# Tuning a minibinder against a DUF424 protein

The target is a DUF424 domain-containing protein from Euryarchaeota.

Target sequence: MLLRIHRSADNKEVIGLCDRELIGRTFSEGEISISINEGFFGNQPTSEEEVIRVLMNGDNITIFGKRCVDLAVSHGILEPDSCRLINGIPYTTIIRI

Starting minibinder sequence: MKRYLAAIFEDLSKGDYSNAEEFDTEKEMMNYLKELSEIEFRPMGYLDRETHTWLLYPHFANQ

Predicted starting complex, target first:
Amino acid sequence: MLLRIHRSADNKEVIGLCDRELIGRTFSEGEISISINEGFFGNQPTSEEEVIRVLMNGDNITIFGKRCVDLAVSHGILEPDSCRLINGIPYTTIIRI
Amino acid sequence: MKRYLAAIFEDLSKGDYSNAEEFDTEKEMMNYLKELSEIEFRPMGYLDRETHTWLLYPHFANQ
């Protein structure tokens, strides 16, 4: 799994989390195509333990991929079937205030 | 019709472009995204209409 934390000067965070195999790929459904771009998701392999900690504590997490989504579901962070799909790939954004 | 768009990623994922901002140049689009990213918490996407591919904007990349 790849994890990247974008942190502002005032400590706001925007977090990208994706399955490792999706990086750099583009997925299309109808007239919409979305790139899993390295600029947002990074290229840093991250342990499951660290990913879980970020999922529990992060306020703004964009998740792409079945492995990452299944991990979040298994820890009660996401409901099953709560994600949008593009070409069969689940994704969502978790916003906590 | 302008070539470059920026929108909140959630709106884009729904196919909702009603709140998208349009630009003639990539530079104008990127300047808008840089400024907005300092106050907008939600992930943003951007598009070149010639590629039809949305990308997520890397917030705070150049602080």
């Amino acid at each position: 799994m790849l994890l990247r934390i974008h942190r502002s000067a005032d400590n706001k965070e925007v977090i990208g989390l994706c399955d490792r195999e999706l990086i750099g790929r583009t997925f299309s459904e109808g007239e919409i195509s979305i790139s899993i771009n390295e600029g947002f998701f990074g290229n840093q392999p991250t342990s499951e333990e660290e990913v879980i900690r970020v999922l529990m504590n992060g306020d703004n997490i964009t998740i792409f991929g079945k492995r990452c989504v299944d991990l979040a579901v298994s820890h009660g962070i996401l409901e099953p079937d709560s994600c949008r799909l593009i070409n069969g790939i689940p994704y969502t954004t978790i916003i906590r205030i | 019709m302008k070539r470059y768009l920026a929108a909140i990623f959630e709106d884009l994922s729904k196919g909702d472009y009603s709140n998208a901002e349009e630009f003639d140049t990539e530079k104008e689009m990127m300047n808008y995204l840089k400024e907005l990213s300092e106050i907008e918490f939600r992930p943003m996407g951007y598009l070149d209409r010639e590629t039809h591919t949305w990308l997520l904007y890397p917030h705070f990349a150049n602080q």

All structures and binding outcomes here are computed predictions, and none has been measured.

## The binder's loops

The first design made the swap F60W in the starting binder, where the loop residue F60 lay against the target's H6, R7 and S8. The predicted effect on binding was neutral. The tryptophan kept those neighbors and also reached the target's K12 and V14. Elsewhere, binder T53 gained a hydrogen bond to target S33, while binder F9 lost touch with target Y91, so gains and losses may have canceled. The starting sequence remained the template, meaning the best design so far and the base for the next swap.

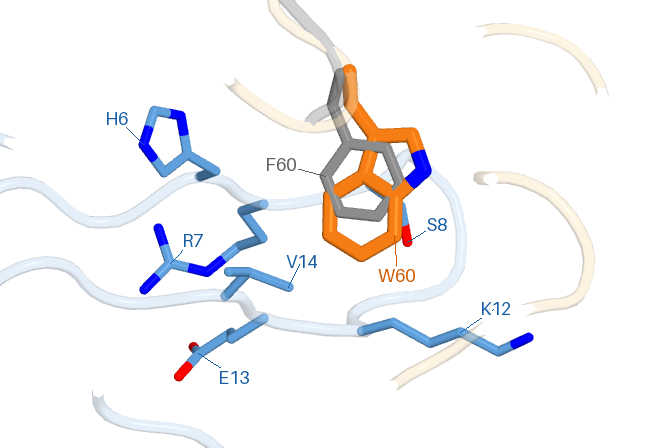
F60W beside target H6, R7, S8, K12 and V14, with the old side chain in gray, the new one in orange and target residues in blue. The close-ups each come from a single predicted structure, whose polar contacts are dashed; the description keeps to bonds found in a majority of the models.

P43Y replaced a loop proline that rested on the target's T93. Predicted binding went down relative to the template. The variant could not be placed reliably on the target, leaving no new contacts to inspect. Proline is compact and restricts the backbone, so a tyrosine may have crowded the site or loosened the loop.

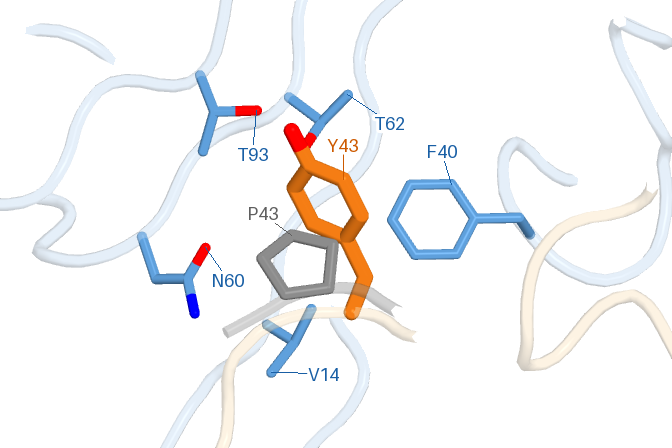
P43Y laid onto the template's pose, near target V14, F40, N60, T62 and T93.

## The pairing strand and its surroundings

L55F/L56R changed two leucines in the binder's fourth strand, which paired with a strand of the target. L55 touched target S35 and N37, while L56 made a backbone hydrogen bond to N37 and nestled against target F40 and F41. The modelled interaction lost strength against the template, and no dependable bound arrangement emerged. A charged arginine beside two aromatic rings is a plausible cause, although this design alone could not separate the swaps.

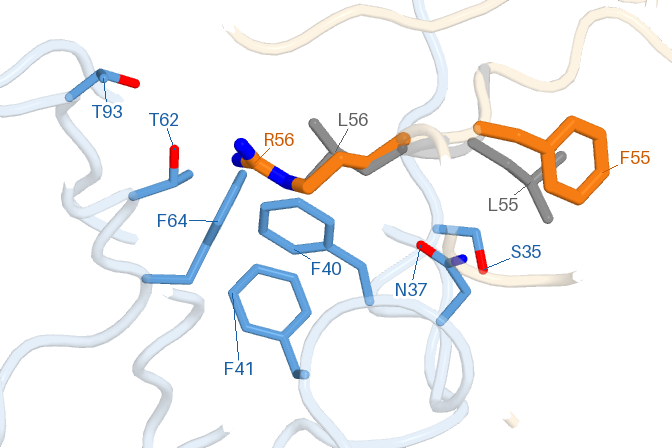
L55F/L56R overlaid on the template's pose, with target S35, N37, F40 and F41.

E10W altered a glutamate in the binder's first helix that had no consistent contact with the target. Its computed effect on binding was negative. The binder's placement became uncertain, and the contacts do not explain why. One possibility is that a charged, helix-friendly residue suited this spot better than a bulky aromatic one.

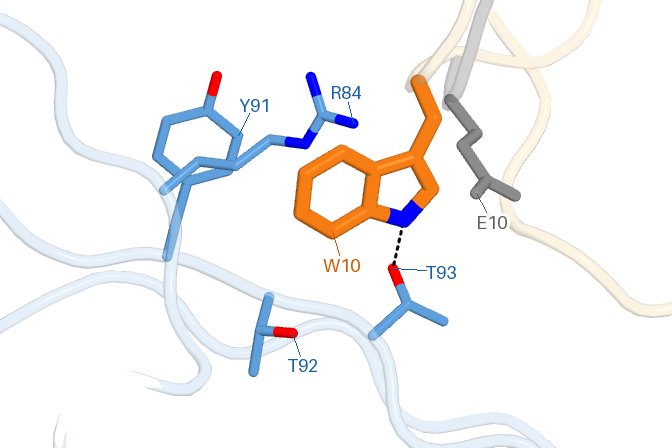
E10W near target R84, Y91, T92 and T93.

E10D/P58N shortened that same glutamate and replaced a loop proline that sat against the target's G39. With this pair, predicted binding fell below the template's, and the complex had no clear geometry. Aspartate favors helices less than glutamate does, and asparagine leaves a loop freer than proline does, so either swap could have contributed.

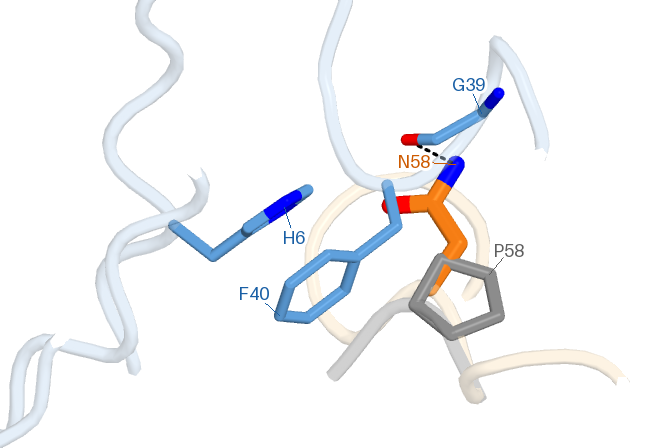
The P58N swap with target H6, G39 and F40.

R42F/L56A changed a loop arginine that only grazed the target's N60, along with the leucine that met target F40 and F41. The interaction was predicted to be weaker than the template's. There was no trustworthy bound structure to read. Alanine probably left a gap where leucine had reached the aromatic rings, though a cost from R42F cannot be excluded.

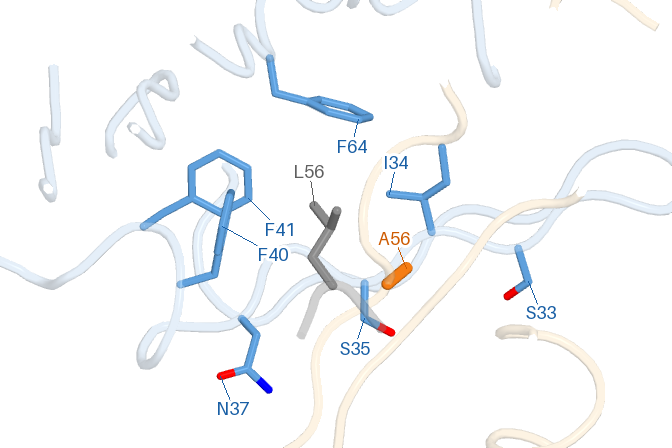
The L56A swap among target S35, N37, F40, F41 and F64.

P58Q changed only the proline next to target G39. The expected effect on binding was negative, and the variant found no well-defined position on the target. Glycine has no side chain, which lets a compact proline ring sit close to its backbone. Both amide side chains tried at binder position 58 may have given up that fit, along with proline's stiffness.

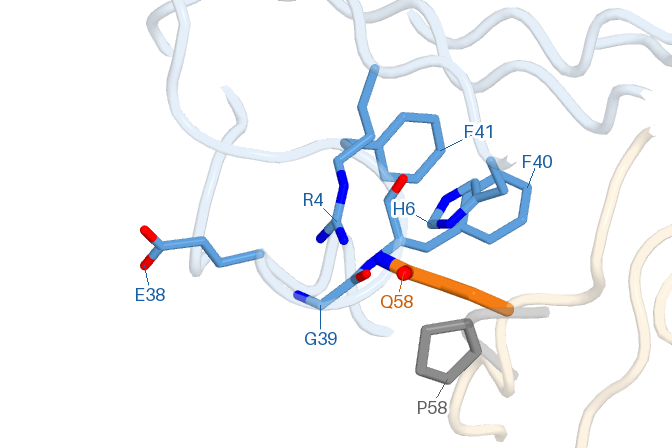
P58Q laid onto the template's pose, near target H6, E38, G39 and F40.

L56Y put an aromatic side chain in place of the leucine facing target F40 and F41. Computed binding dropped relative to the template. How the variant would sit was unresolved. Aromatic neighbors do not guarantee room for another ring, and tyrosine may have been too large or its hydroxyl too polar for this patch.

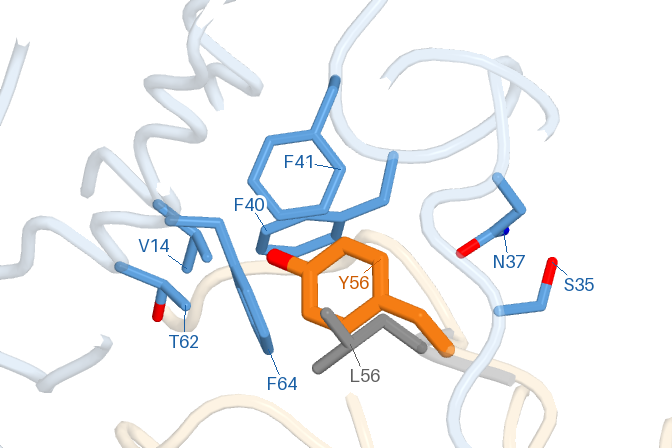
L56Y overlaid on the template's pose, with target N37, F40, F41, T62 and F64.

L56D offered the same two target phenylalanines a short, acidic side chain. This interaction also lost predicted strength against the template, again without a reliable placement. Stripping water from a carboxylate is costly when nonpolar groups take its place. Together, the arginine, alanine, tyrosine and aspartate designs suggested that binder position 56 needs a medium-sized hydrophobic residue, though only the latter two were tested alone.

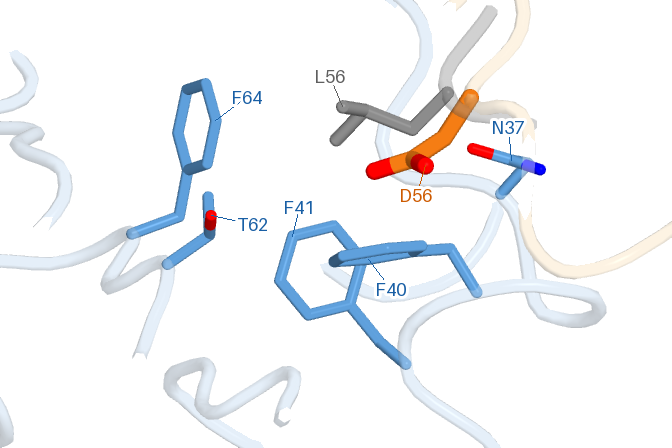
L56D laid onto the template's pose, beside target N37, F40, F41, T62 and F64.

H52K/L55F changed a histidine that just brushed target S33 and the leucine lying over target S35 and N37. The predicted effect on binding was positive, and this design became the template, carrying both swaps forward.

K52 formed a backbone-to-backbone hydrogen bond with target S33, and F55 kept the leucine's partners, although binder T53 lost its contact with target S35. The gain may reflect longer strand pairing, a broader side chain over the target strand, or both. Neither swap can take sole credit, but the result made L56R the likelier culprit in L55F/L56R.

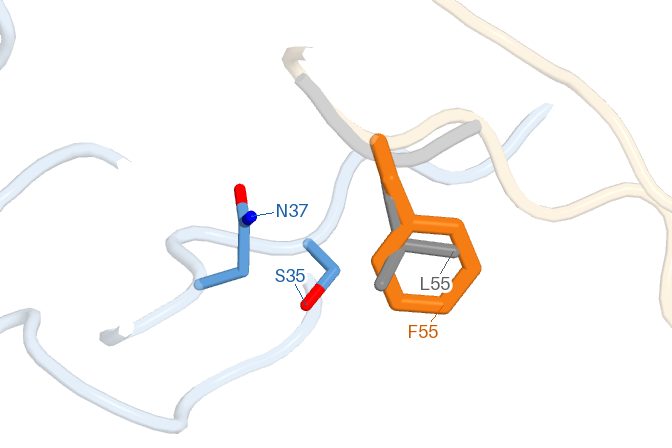
The L55F swap beside target S35 and N37.

## Around the C-terminal loop

H59Y replaced a loop histidine that, in the new template, touched target V14 and made a backbone hydrogen bond to target H6. Predicted binding went down.

The tyrosine lay against target H6, V14 and F40, and its backbone hydrogen-bonded to that of target G39. Binder T53 picked up target I34, and binder F60 picked up target R4. However, F60 lost target R7 and S8, binder E38 lost a backbone hydrogen bond to target K12, and binder K14 came close to the like-charged target R84. The larger ring seems to have made local contacts at the expense of the wider fit.

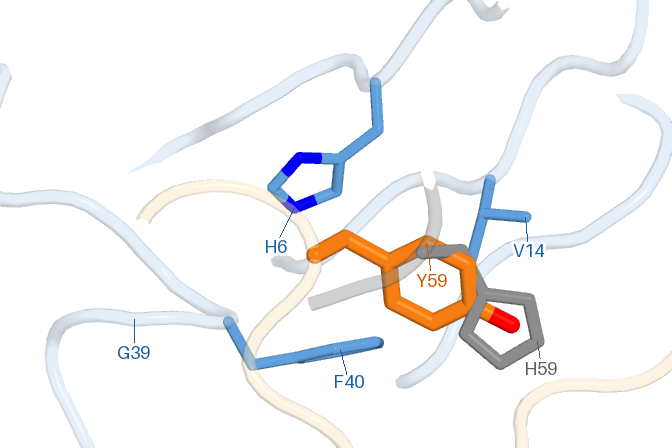
H59Y with target H6, V14, G39 and F40.

H59P exchanged the same histidine, beside target H6 and V14, for a proline. The modelled interaction gained strength over the template, so H59P joined H52K/L55F in a new template. The proline rested against both target residues, and the hydrogen bond to H6 was gone. Its small ring may have fitted this surface better, and consecutive prolines at binder positions 58 and 59 probably helped hold the loop in its bound shape.

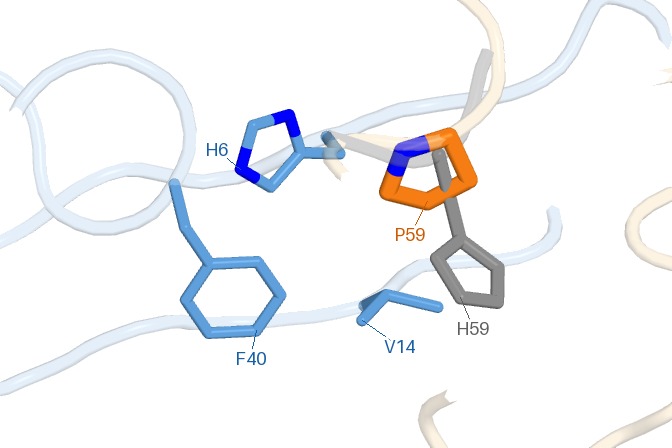
H59P with target H6, V14 and F40.

T53N/P59N replaced a strand threonine touching target S33 and S35, together with the new proline against target H6 and V14. The computed effect on binding was strongly negative. No convincing bound arrangement remained. Asparagine favors strands less than threonine does and lacks proline's rigidity, so the pair may have unsettled both strand and loop. Their separate costs are unknown.

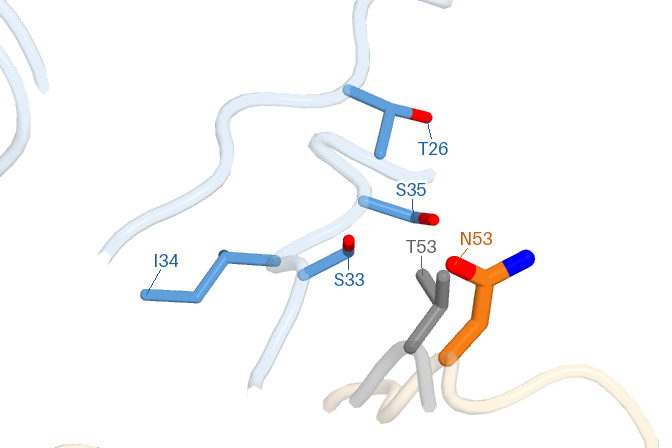
The T53N swap near target T26, S33, I34 and S35.

F41Q/F60N exchanged two of the binder's loop phenylalanines for polar residues. Binder F41 touched target I95 and made a backbone hydrogen bond to target N60, while binder F60 spread across target H6, R7, S8, K12 and V14. Predicted binding fell far below the template's.

The glutamine kept the hydrogen bond but lost target I95, and the new asparagine only skimmed target R7. Binder Q63 lost its hold on target S8 and A9, and binder S13 lost its hydrogen bond to target R84. New contacts from binder W54 to target I32 and I34 did not compensate. Lost aromatic packing is the likely reason, though the blame cannot be divided between the two rings.

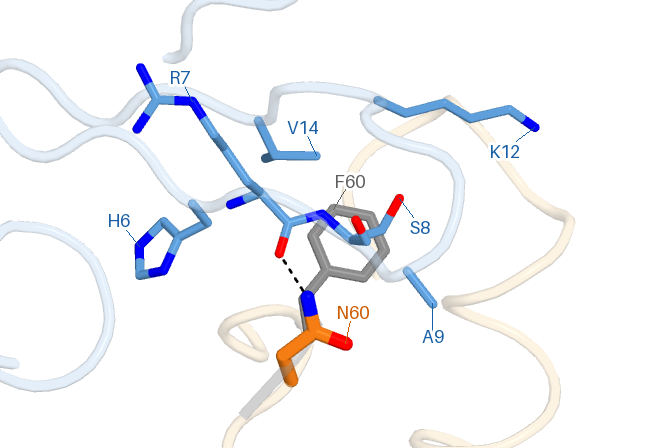
The binder's F60N swap with target H6, R7, S8, A9, K12 and V14.

## The middle of the pairing strand

W54I replaced a tryptophan whose backbone hydrogen-bonded to the backbones of target S33 and S35. The interaction was predicted to be far stronger than the template's, and this design became the template.

The isoleucine preserved those bonds and added side-chain contact with target I34, while binder P43 gained contact with target N60. Isoleucine branches close to the backbone, a shape that favors strands. It may therefore have steadied the pairing while fitting its hydrophobic neighbor more neatly than the bulky tryptophan had.

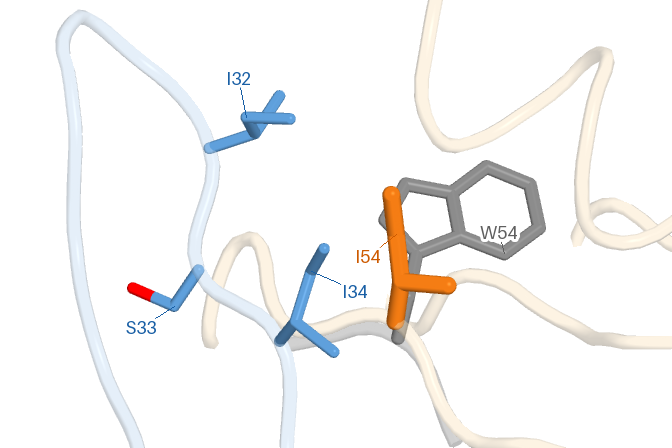
W54I beside target I32, S33 and I34.

T53I placed another isoleucine next door, where threonine lay against target S33 and S35. The predicted effect on binding was neutral, so the template kept T53. The isoleucine touched target T26 and S35, but backbone hydrogen bonds from binder K52 to target S33 and from binder S13 to target R84 disappeared. Threonine already has a strand-friendly branched shape, so there may have been little to gain.

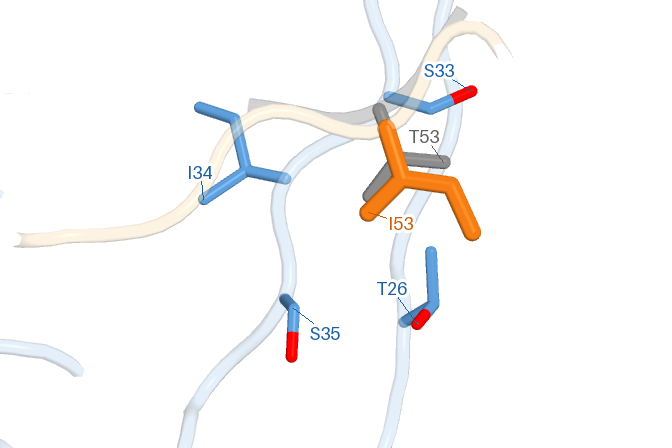
T53I with target T26, S33, I34 and S35.

## The whole interface

The best design overall carried H52K/W54I/L55F/H59P. Its predicted binding was far better than the starting sequence's, and its interface was modelled with confidence.

Final sequence: MKRYLAAIFEDLSKGDYSNAEEFDTEKEMMNYLKELSEIEFRPMGYLDRETKTIFLYPPFANQ

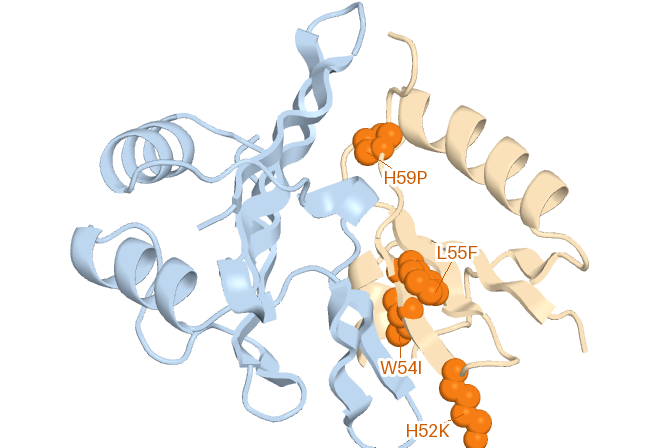
The whole final complex, with the target in pale blue, the binder in pale orange and the side chains changed by H52K/W54I/L55F/H59P as orange spheres.

The predictions favor a binder that pairs its strand at positions 52 to 56 with the target's S33 to N37. Isoleucine suits position 54, against target I34, and a branched threonine or isoleucine serves at 53. Lysine at 52 and phenylalanine at 55 are supported as a pair. Position 56 is best left as leucine, against target F40, F41 and T62.

Beyond the strand, the models favor compact prolines at binder positions 58 and 59, facing target G39, H6 and V14, followed by an aromatic ring at 60 over target H6, R7, S8, K12 and V14. They also favor keeping binder F41 against target I95 and binder P43 against target N60 and T93. In the first helix, binder F9 meets target I34, F64 and Y91, and binder S13 and K14 meet target R84, although those positions were never varied.

The predictions argue against a charge or a large change in size at binder position 56, tyrosine at 43 or 59, flexible polar residues in place of the prolines at 58 and 59, and removing the rings at 41 and 60 together. Even binder E10, with no steady partner on the target, appears safer left alone.